The surface covered by this nanobody is a patch of helices, strands and loops on a bacterial GNAT family N-acetyltransferase. It is rich in glutamate, with arginines and glycines set among the acidic side chains.

Target sequence: MSIRPARDGEAGFLSDLALRSKAHWGYDAEFLAACREELSLSGPELAGRRTAVAERDGRIVGFTTLEGEPPQGVLGMMFVDPDAIGQGVGRLLFTHVVETARALGFTRFTIDADPNAEPFYEAMGGVPAGRVPSGSIPGRTLTRYLRTIPE

Starting nanobody: QVQLVESGGGLVQAGGSLKVSCAASGREFSRFFMAWFRQAPGKEREFVSGIGRRGITYYADSVKGRFTISRDNTKNTVSLQMDSLKPEDTAVYYCAAFWGSSNNVALLSLYSYWGQGTQVTVSS

Backbone model:
């Protein structure tokens, strides 16, 4: 399994993967419709958000973003194909974000975590740093995690 | 690939109003998160207001109720209507943008694209 930059033509596929991954956690159609615009990606956007994909046997099984400029960034998206959950894809992608952040001179990044992903981000060394409003769902809040990048 | 140019700054009396605008060049303006920051002499650049691609607006506490942000995706512009201006609002106002949907919109380092700024001066 390997990590590579997303290709310009993959935005539609990655948008669908994000929606399928979100749907896996039991969110209903109304909730998913409210998130659809937030989860959609365009080709030019992929490079601007430093989008990386995880591949296994020529198949994309997950992706993530690292957004912003040093010294502080944002892990904006992390999604794993439902068919690949529990196979270490998320850990591989997160490790890639940390290594990319270090190489680019980031000292930290934040994650505004879906409740279902809180145990994962805590296991990956994220520390709770408050609650923030959801960008897509009125009245919903998310836990913000902070991940520091040691030199 | 993206250039941002502010306009509409000037001198205004306390209690007055002013509108600043930002013209964006480049493709897919409608997919940016757009924001205004400001910087007074001797101070750090601070978040003022932002507007996402779905039109959801954000305001710093110090400007809530006085400032209104809007965007026009057909003209590729974002505007800030500033009412009830105070001398403390005196600053260079910067237009900024990033790709994405983060709610950490006050984080300066999130923004990859910046304008050169426009001066707003509020006399007492």
């Amino acid at each position: 399994m390997s990590i590579r930059p997303a290709r310009d033509g993959e935005a539609g596929f990655l948008s669908d993967l994000a929606l399928r991954s979100k749907a896996h956690w039991g969110y209903d159609a109304e909730f998913l419709a409210a998130c659809r615009e937030e989860l959609s990606l365009s080709g030019p956007e992929l490079a601007g958000r430093r989008t990386a994909v995880a591949e296994r046997d020529g198949r994309i099984v997950g992706f993530t973003t690292l957004e912003g400029e040093p010294p502080q960034g944002v892990l904006g998206m992390m999604f794993v194909d439902p068919d690949a959950i529990g196979q270490g894809v998320g850990r591989l992608l997160f490790t890639h974000v940390v290594e990319t952040a270090r190489a680019l001179g980031f000292t930290r990044f934040t994650i505004d975590a879906d409740p279902n992903a809180e145990p994962f981000y805590e296991a990956m060394g994220g520390v709770p740093a408050g609650r923030v409003p959801s960008g897509s769902i009125p009245g919903r809040t998310l836990t913000r995690y902070l991940r520091t990048i040691p030199e | 690939q993206v250039q941002l140019v502010e306009s509409g700054g000037g001198l205004v009396q306390a209690g007055g109003s002013l509108k600043v605008s930002c013209a964006a060049s480049g493709r897919e303006f409608s997919r940016f998160f757009m924001a205004w920051f400001r910087q007074a002499p001797g101070k750090e650049r601070e978040f003022v207001s932002g507007i996402g691609r779905r039109g959801i607006t954000y305001y710093a506490d110090s400007v809530k109720g006085r400032f209104t942000i809007s965007r026009d995706n057909t003209k590729n512009t974002v505007s800030l209507q500033m009412d009830s201006l105070k001398p403390e609002d005196t600053a260079v106002y910067y237009c900024a943008a990033f790709w994405g949907s983060s709610n950490n919109v006050a984080l300066l380092s999130l923004y990859s694209y910046w304008g050169q700024g426009t001066q707003v001066t509020v006399s007492s």

Numbering is sequential along each chain and follows no antibody scheme. All three binding loops, CDR1, CDR2 and CDR3, meet the target. Every structure, and every verdict on whether binding rises, falls or holds, comes from computation, not measurement. Each round alters the running best, initially the starting nanobody, and is compared with it.

Round 1 combines Glu28Gln in CDR1 with Leu107Phe in CDR3. Glu28 hydrogen-bonds to target Ser42 and rests against Pro44, while Leu107 lies against target Gln72. Predicted affinity decreases, and the pair is dropped. Both new residues keep the same partners, so the contacts do not explain the loss.

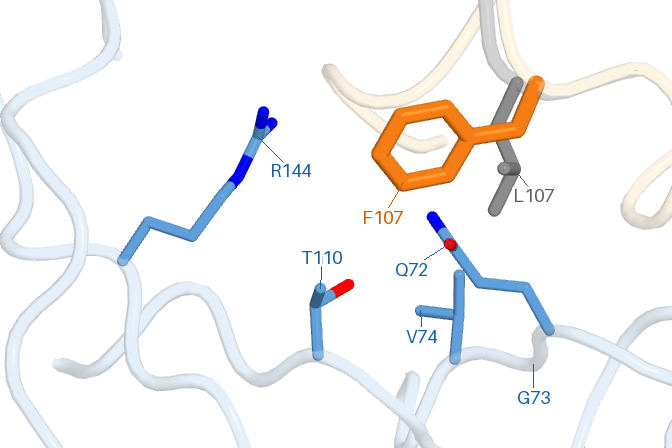
Leu107Phe near target Gln72 and Val74, with the old side chain gray, the new one orange and target residues blue. Throughout, dashed lines are the polar contacts of just the one model drawn; the text counts only contacts that most of the models share.

Round 2 makes the substitution Ile56Met in CDR2, where isoleucine grazes target Gly135. The change is predicted to be tolerated, without benefit, so Ile56 stays. Methionine finds no lasting partner, suggesting that this position contributes little.

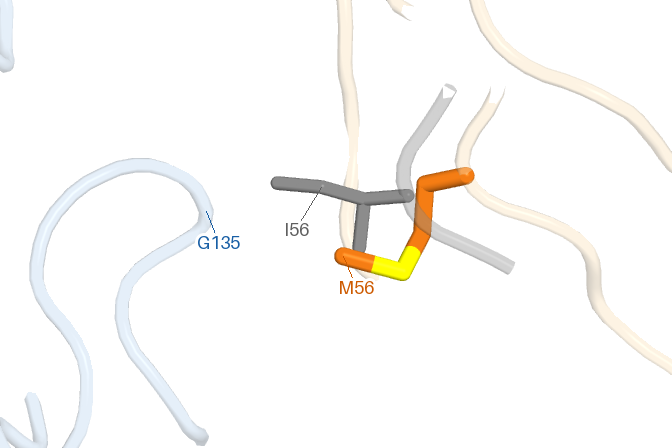
Ile56Met beside target Gly135.

Round 3 introduces Asn103Ser and Leu107Pro in CDR3. Asn103 hydrogen-bonds to the backbone of target Pro133, and Leu107 contacts target Gln72. Predicted affinity is lower, and neither is kept. Ser103 bonds to target Asp112 and touches Val132, but Pro107 loses steady contact. Lost packing or proline's constraint on the loop may outweigh the new bond.

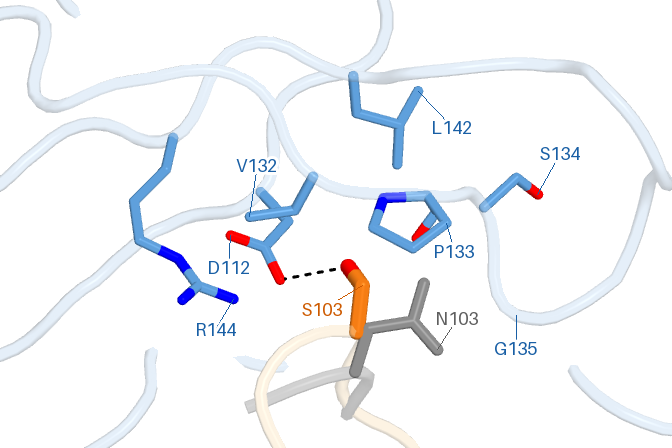
Asn103Ser among target Asp112, Val132 and Pro133.

Round 4 pairs Leu107Phe with Leu110Phe in CDR3. The first leucine meets target Gln72, and the second sits against the target's strand residues Glu67 and Val74. The result is a large predicted loss, and both leucines stay. The variant cannot be placed reliably on the target. A ring may be too bulky at position 110, although that substitution is not tested alone.

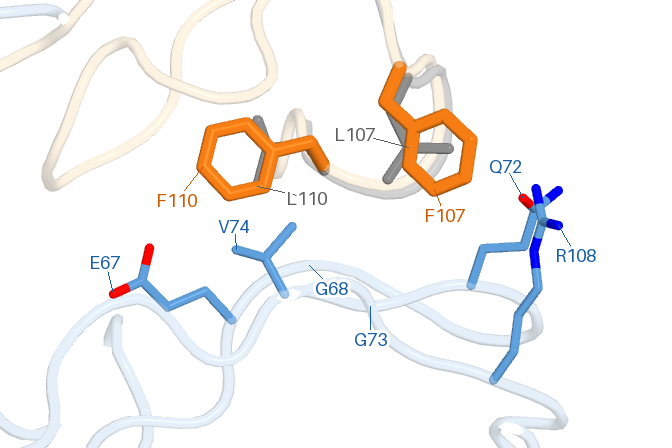
Leu107Phe and Leu110Phe with target Glu67, Gln72 and Val74.

In round 5, Leu110Gly removes the side chain that lies on target Glu67 and Val74. Predicted affinity decreases sharply, and the running best stands. Again no dependable binding arrangement emerges. This single substitution shows that position 110 matters, probably because leucine covers the nonpolar valine, whereas glycine leaves it exposed and loosens the loop.

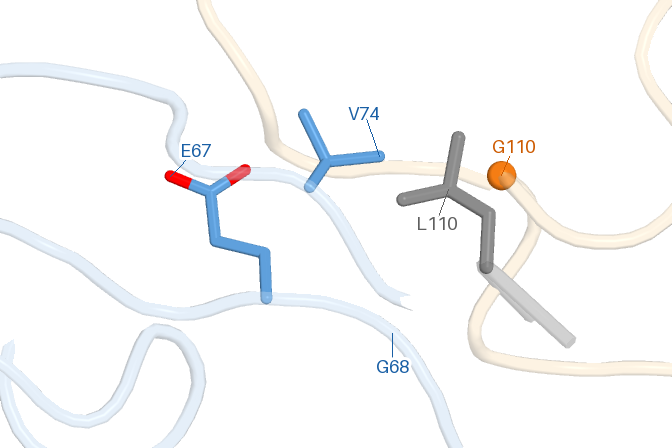
Leu110Gly opposite target Glu67, Gly68 and Val74.

Round 6 tries Trp99Lys and Ser101Tyr in CDR3. Trp99 spreads over the target's helical residues Glu45, Gly48 and Arg49, while Ser101 brushes target Glu38 and Arg49. The pair is predicted to be severely damaging and is discarded. Its placement is too uncertain to assign contacts. Lysine might seem suited to an acidic surface, but it probably cannot replace a broad ring lying over glycine. The tyrosine may also contribute.

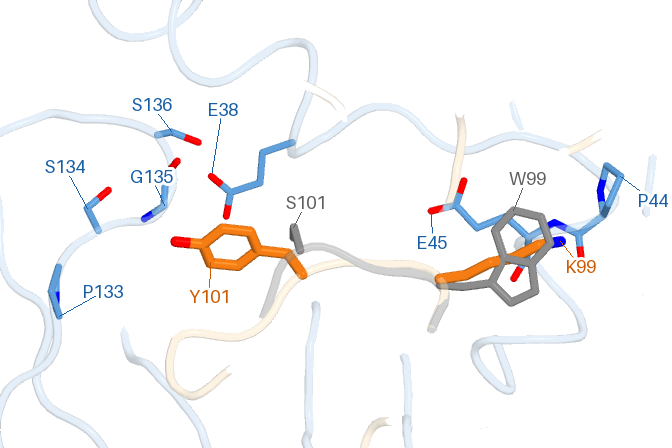
Trp99Lys and Ser101Tyr, superimposed on the earlier design's pose, near target Glu38, Pro44 and Glu45.

Round 7 makes Gly52Arg in CDR2, at a position with no stable target contact. Predicted affinity increases, and this variant becomes the running best. Arg52 only skims target Gly135, while the neighboring binder residue Arg53 gains packing against target Glu37. Added positive charge near the glutamates may help, as may a small adjustment of the loop.

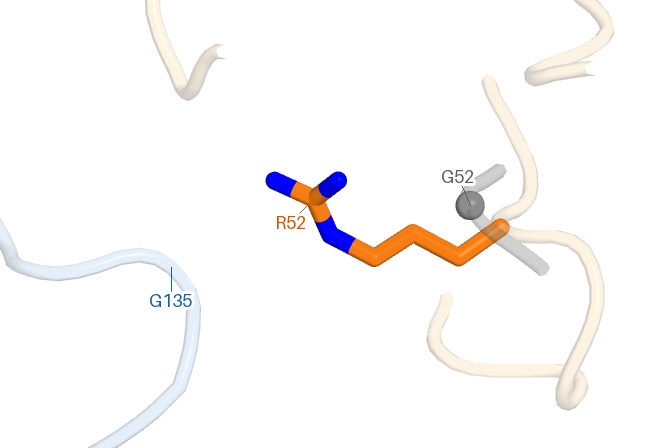
Gly52Arg next to target Gly135.

Round 8 combines Arg54Leu in CDR2 with Phe98Arg in CDR3. Arg54 leans on target Glu37, and Phe98 has no regular partner on the target. Predicted affinity is higher, and both are carried forward. Leu54 keeps the packing, while Arg98 makes no steady contact. Elsewhere, binder Arg52 gains a salt bridge to target Glu37, and binder Arg31 loses contact with target Leu41. The bridge plausibly explains the gain, but neither substitution can be credited alone.

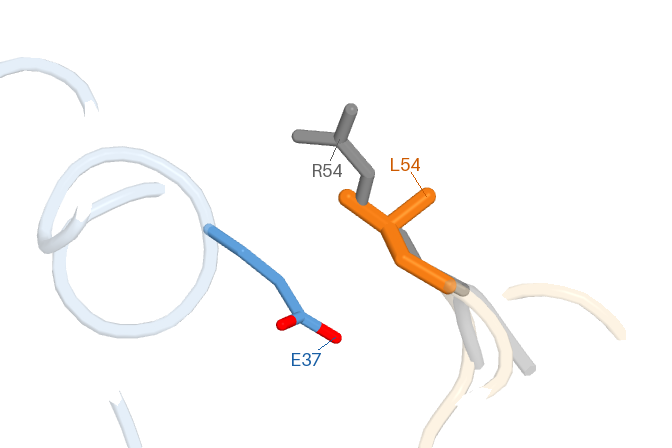
Arg54Leu beside target Glu37.

Round 9 tests Arg52Lys and Ser101Lys. Arg52 now bridges to target Glu37 and hydrogen-bonds to Ser136 and the Gly135 backbone, while Ser101 rests on target Glu38. A predicted loss follows, leaving the running best unchanged. Lys52 retains only the backbone bond. Lys101 keeps its packing, bonds to the target's Ser40 backbone and bridges to Glu45, but approaches the positive Arg49. That repulsion, or the loss of arginine's ability to engage several partners at once, may be responsible.

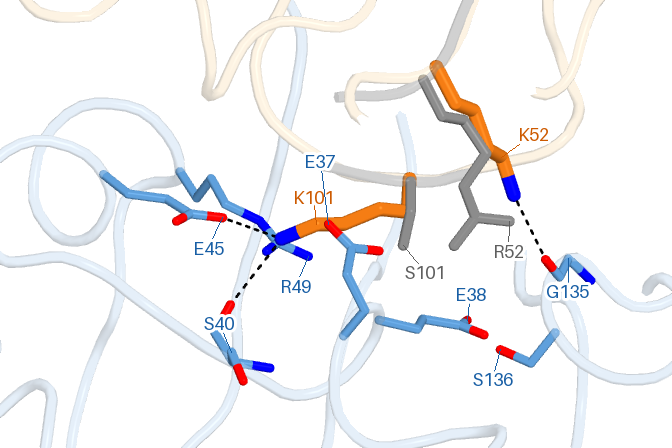
Arg52Lys and Ser101Lys with target Glu37, Glu45, Arg49 and Gly135.

Round 10 makes Arg52Asn and, in CDR3, Ser102Asn. Arg52 links target Glu37 with Gly135 and Ser136, whereas Ser102 lightly touches target Val74 and Asp112. Predicted affinity decreases, and both are set aside. Asn52 scarcely reaches target Glu37. Asn102 bonds to that glutamate and meets target Gly135, and neighboring CDR3 contacts rearrange. Neutral hydrogen bonds seem a poor exchange for the salt bridge.

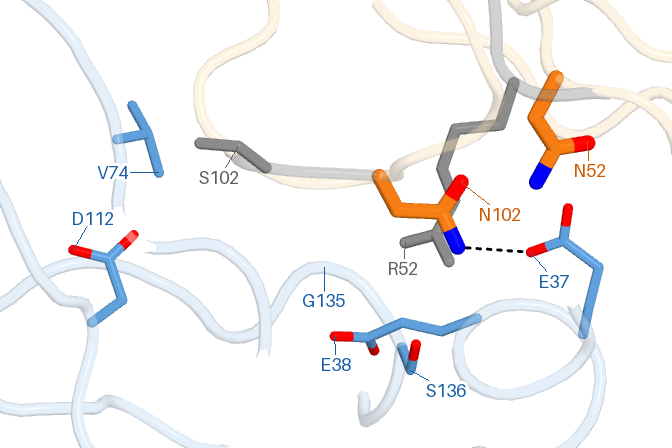
Arg52Asn and Ser102Asn near target Glu37, Asp112 and Gly135.

Round 11 brings Ser102Thr and Ser112Gln to CDR3. Both serines make only glancing contacts, the first with target Val74 and Asp112, the second with target Glu69. Predicted affinity is lower, so the serines remain. Thr102 bonds to target Glu38 and touches Gly135, and Gln112 bonds to the target's Gly48 backbone. Binder Ser101 loses its packing on target Glu38, but the contacts offer no clear explanation.

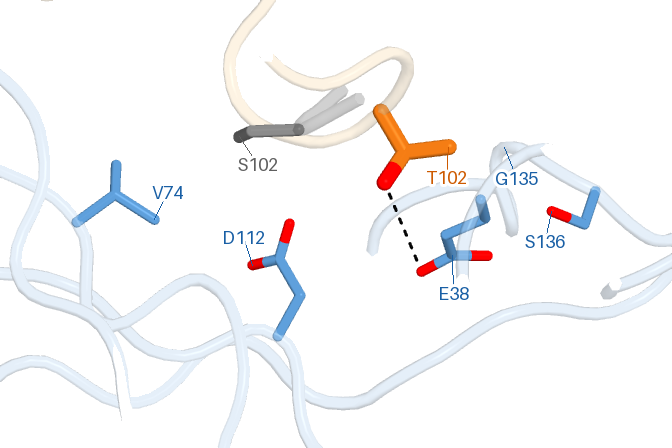
Ser102Thr among target Glu38, Val74, Asp112 and Gly135.

Round 12 pairs Arg31Ser in CDR1 with Leu110Ile. Arg31 lies against target Ser42, and Leu110 against target Glu67 and Val74. Predicted affinity is essentially unchanged, and the running best is retained. Ser31 hydrogen-bonds to target Ser42, while Ile110 keeps leucine's partners and adds target Gly68. Set beside the glycine and phenylalanine variants, this suggests that position 110 suits a medium-sized aliphatic side chain.

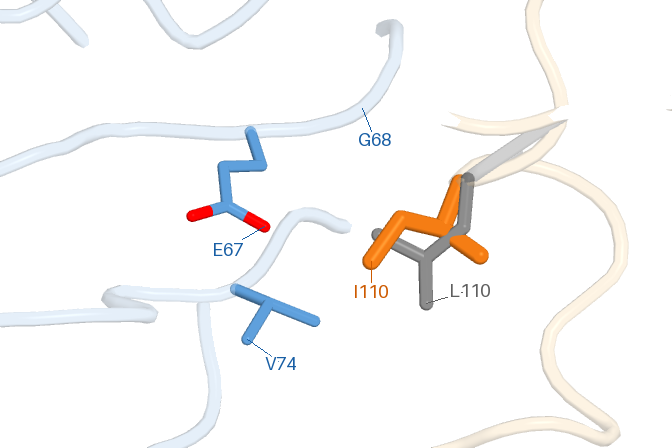
Leu110Ile opposite target Glu67, Gly68 and Val74.

Round 13 introduces Asn103His and Ser109Arg in CDR3. Asn103 bonds to the target's Pro133 backbone. Ser109 pairs backbone to backbone with target Glu69 and also bonds to the Gln72 backbone. Predicted affinity is much lower, and the pair is rejected. His103 shifts to target Glu67, Val74 and Gly76. Arg109 keeps the backbone pairing but trades the Gln72 bond for contacts with target Pro70 and Pro71. Binder Ser101, Asn104 and Leu107 all lose packing, suggesting that the larger residues displace the loop.

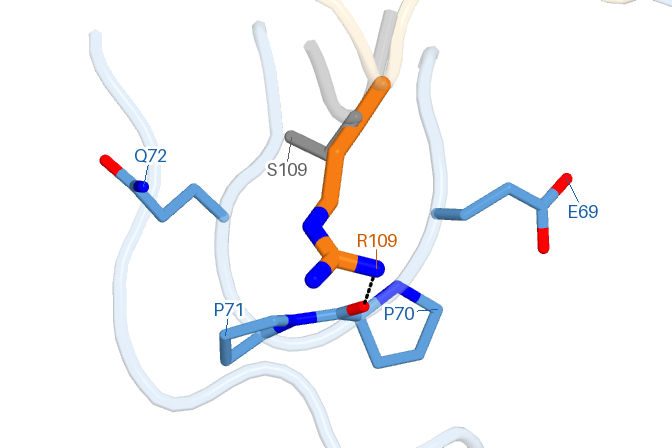
Ser109Arg along target Glu69, Pro70, Pro71 and Gln72.

Round 14 combines Ser101Phe with Asn103Gly, replacing the serine on target Glu38 and the asparagine bonded to target Pro133. The pair is predicted to be advantageous and joins the running best. Phe101 spans target Glu37, Glu38 and Gly135, while Gly103 makes only faint contacts. Binder Arg98 gains a salt bridge to target Glu67, and binder Ser102 bonds to target Arg49. Some contacts disappear, including binder Arg53's bridge to target Glu37. The ring may fill space between helix and loop while glycine lets CDR3 adjust, though their effects cannot be separated.

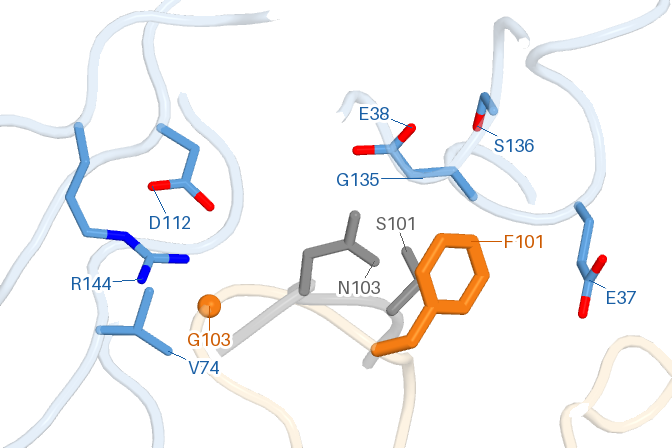
Ser101Phe and Asn103Gly with target Glu37, Glu38, Asp112 and Gly135.

Round 15 tests Phe101Pro and Ser109Met. Phe101 covers target Glu37, Glu38 and Gly135, and Ser109 bonds to the target backbone at Glu69 and Gln72. The predicted loss is large, and neither is adopted. Pro101 touches only target Glu38. Met109 keeps the backbone pairing and lies on target Glu69 and Pro71, but loses the Gln72 bond. Binder Arg98 and Ser102 also lose their recently gained interactions. Removing the ring, stiffening the loop and enlarging residue 109 could each contribute.

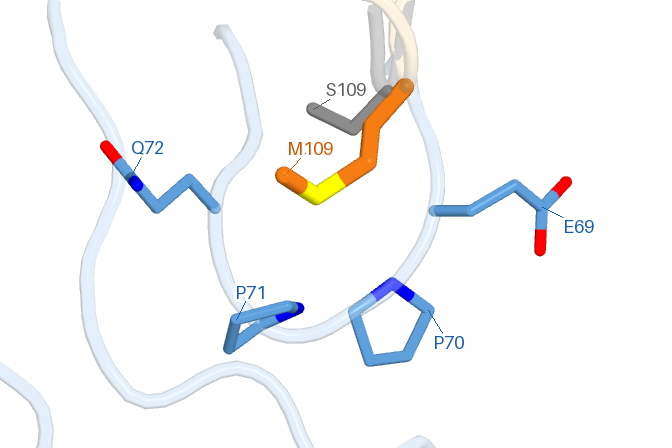
Ser109Met beside target Glu69, Pro71 and Gln72.

The best design overall is that of round 14, carrying Gly52Arg, Arg54Leu, Phe98Arg, Ser101Phe and Asn103Gly. Its predicted affinity is far higher than that of the starting nanobody, and its interface is modelled with confidence.

Final sequence: QVQLVESGGGLVQAGGSLKVSCAASGREFSRFFMAWFRQAPGKEREFVSGIRRLGITYYADSVKGRFTISRDNTKNTVSLQMDSLKPEDTAVYYCAARWGFSGNVALLSLYSYWGQGTQVTVSS

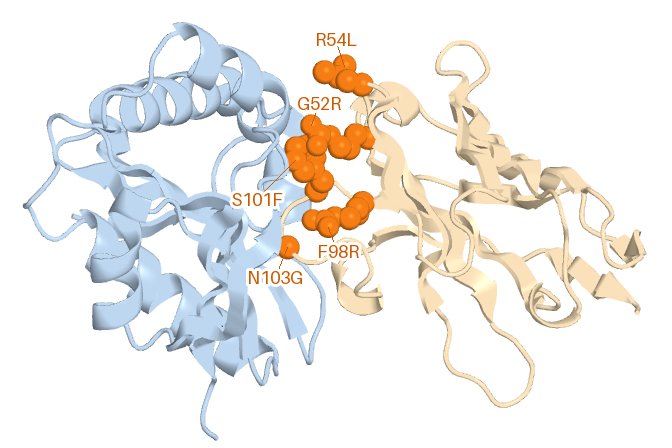
The whole final complex, with the target pale blue, the binder pale orange and side chains that differ from the start as orange spheres.

Against this target, the predictions favor a binder that combines well-placed arginines with close packing from CDR2 and CDR3. Binder Arg52 pairs with target Glu37 and has the support of a single substitution. Binder Arg98, which pairs with target Glu67, arrives together with Leu54, so its own share is less certain. Aromatic rings appear to suit binder position 99, over the target helix around Gly48, and position 101, between target Glu38 and Gly135, at least with glycine at binder position 103. Along the target strands, the favored binder residues are leucine at 107, a small hydrogen-bonding serine at 109, and leucine or isoleucine at 110.

The predictions argue most directly against glycine at binder position 110. From paired substitutions, they also discourage a ring at 107 or 110, long side chains at 109, enlargement at 102, proline at 101 or 107, lysine at 99 or 101, and lysine or asparagine at 52. Even on this acidic surface, extra positive charge or a new hydrogen bond is unlikely to bring a predicted gain if it costs the contacts that seat these loops.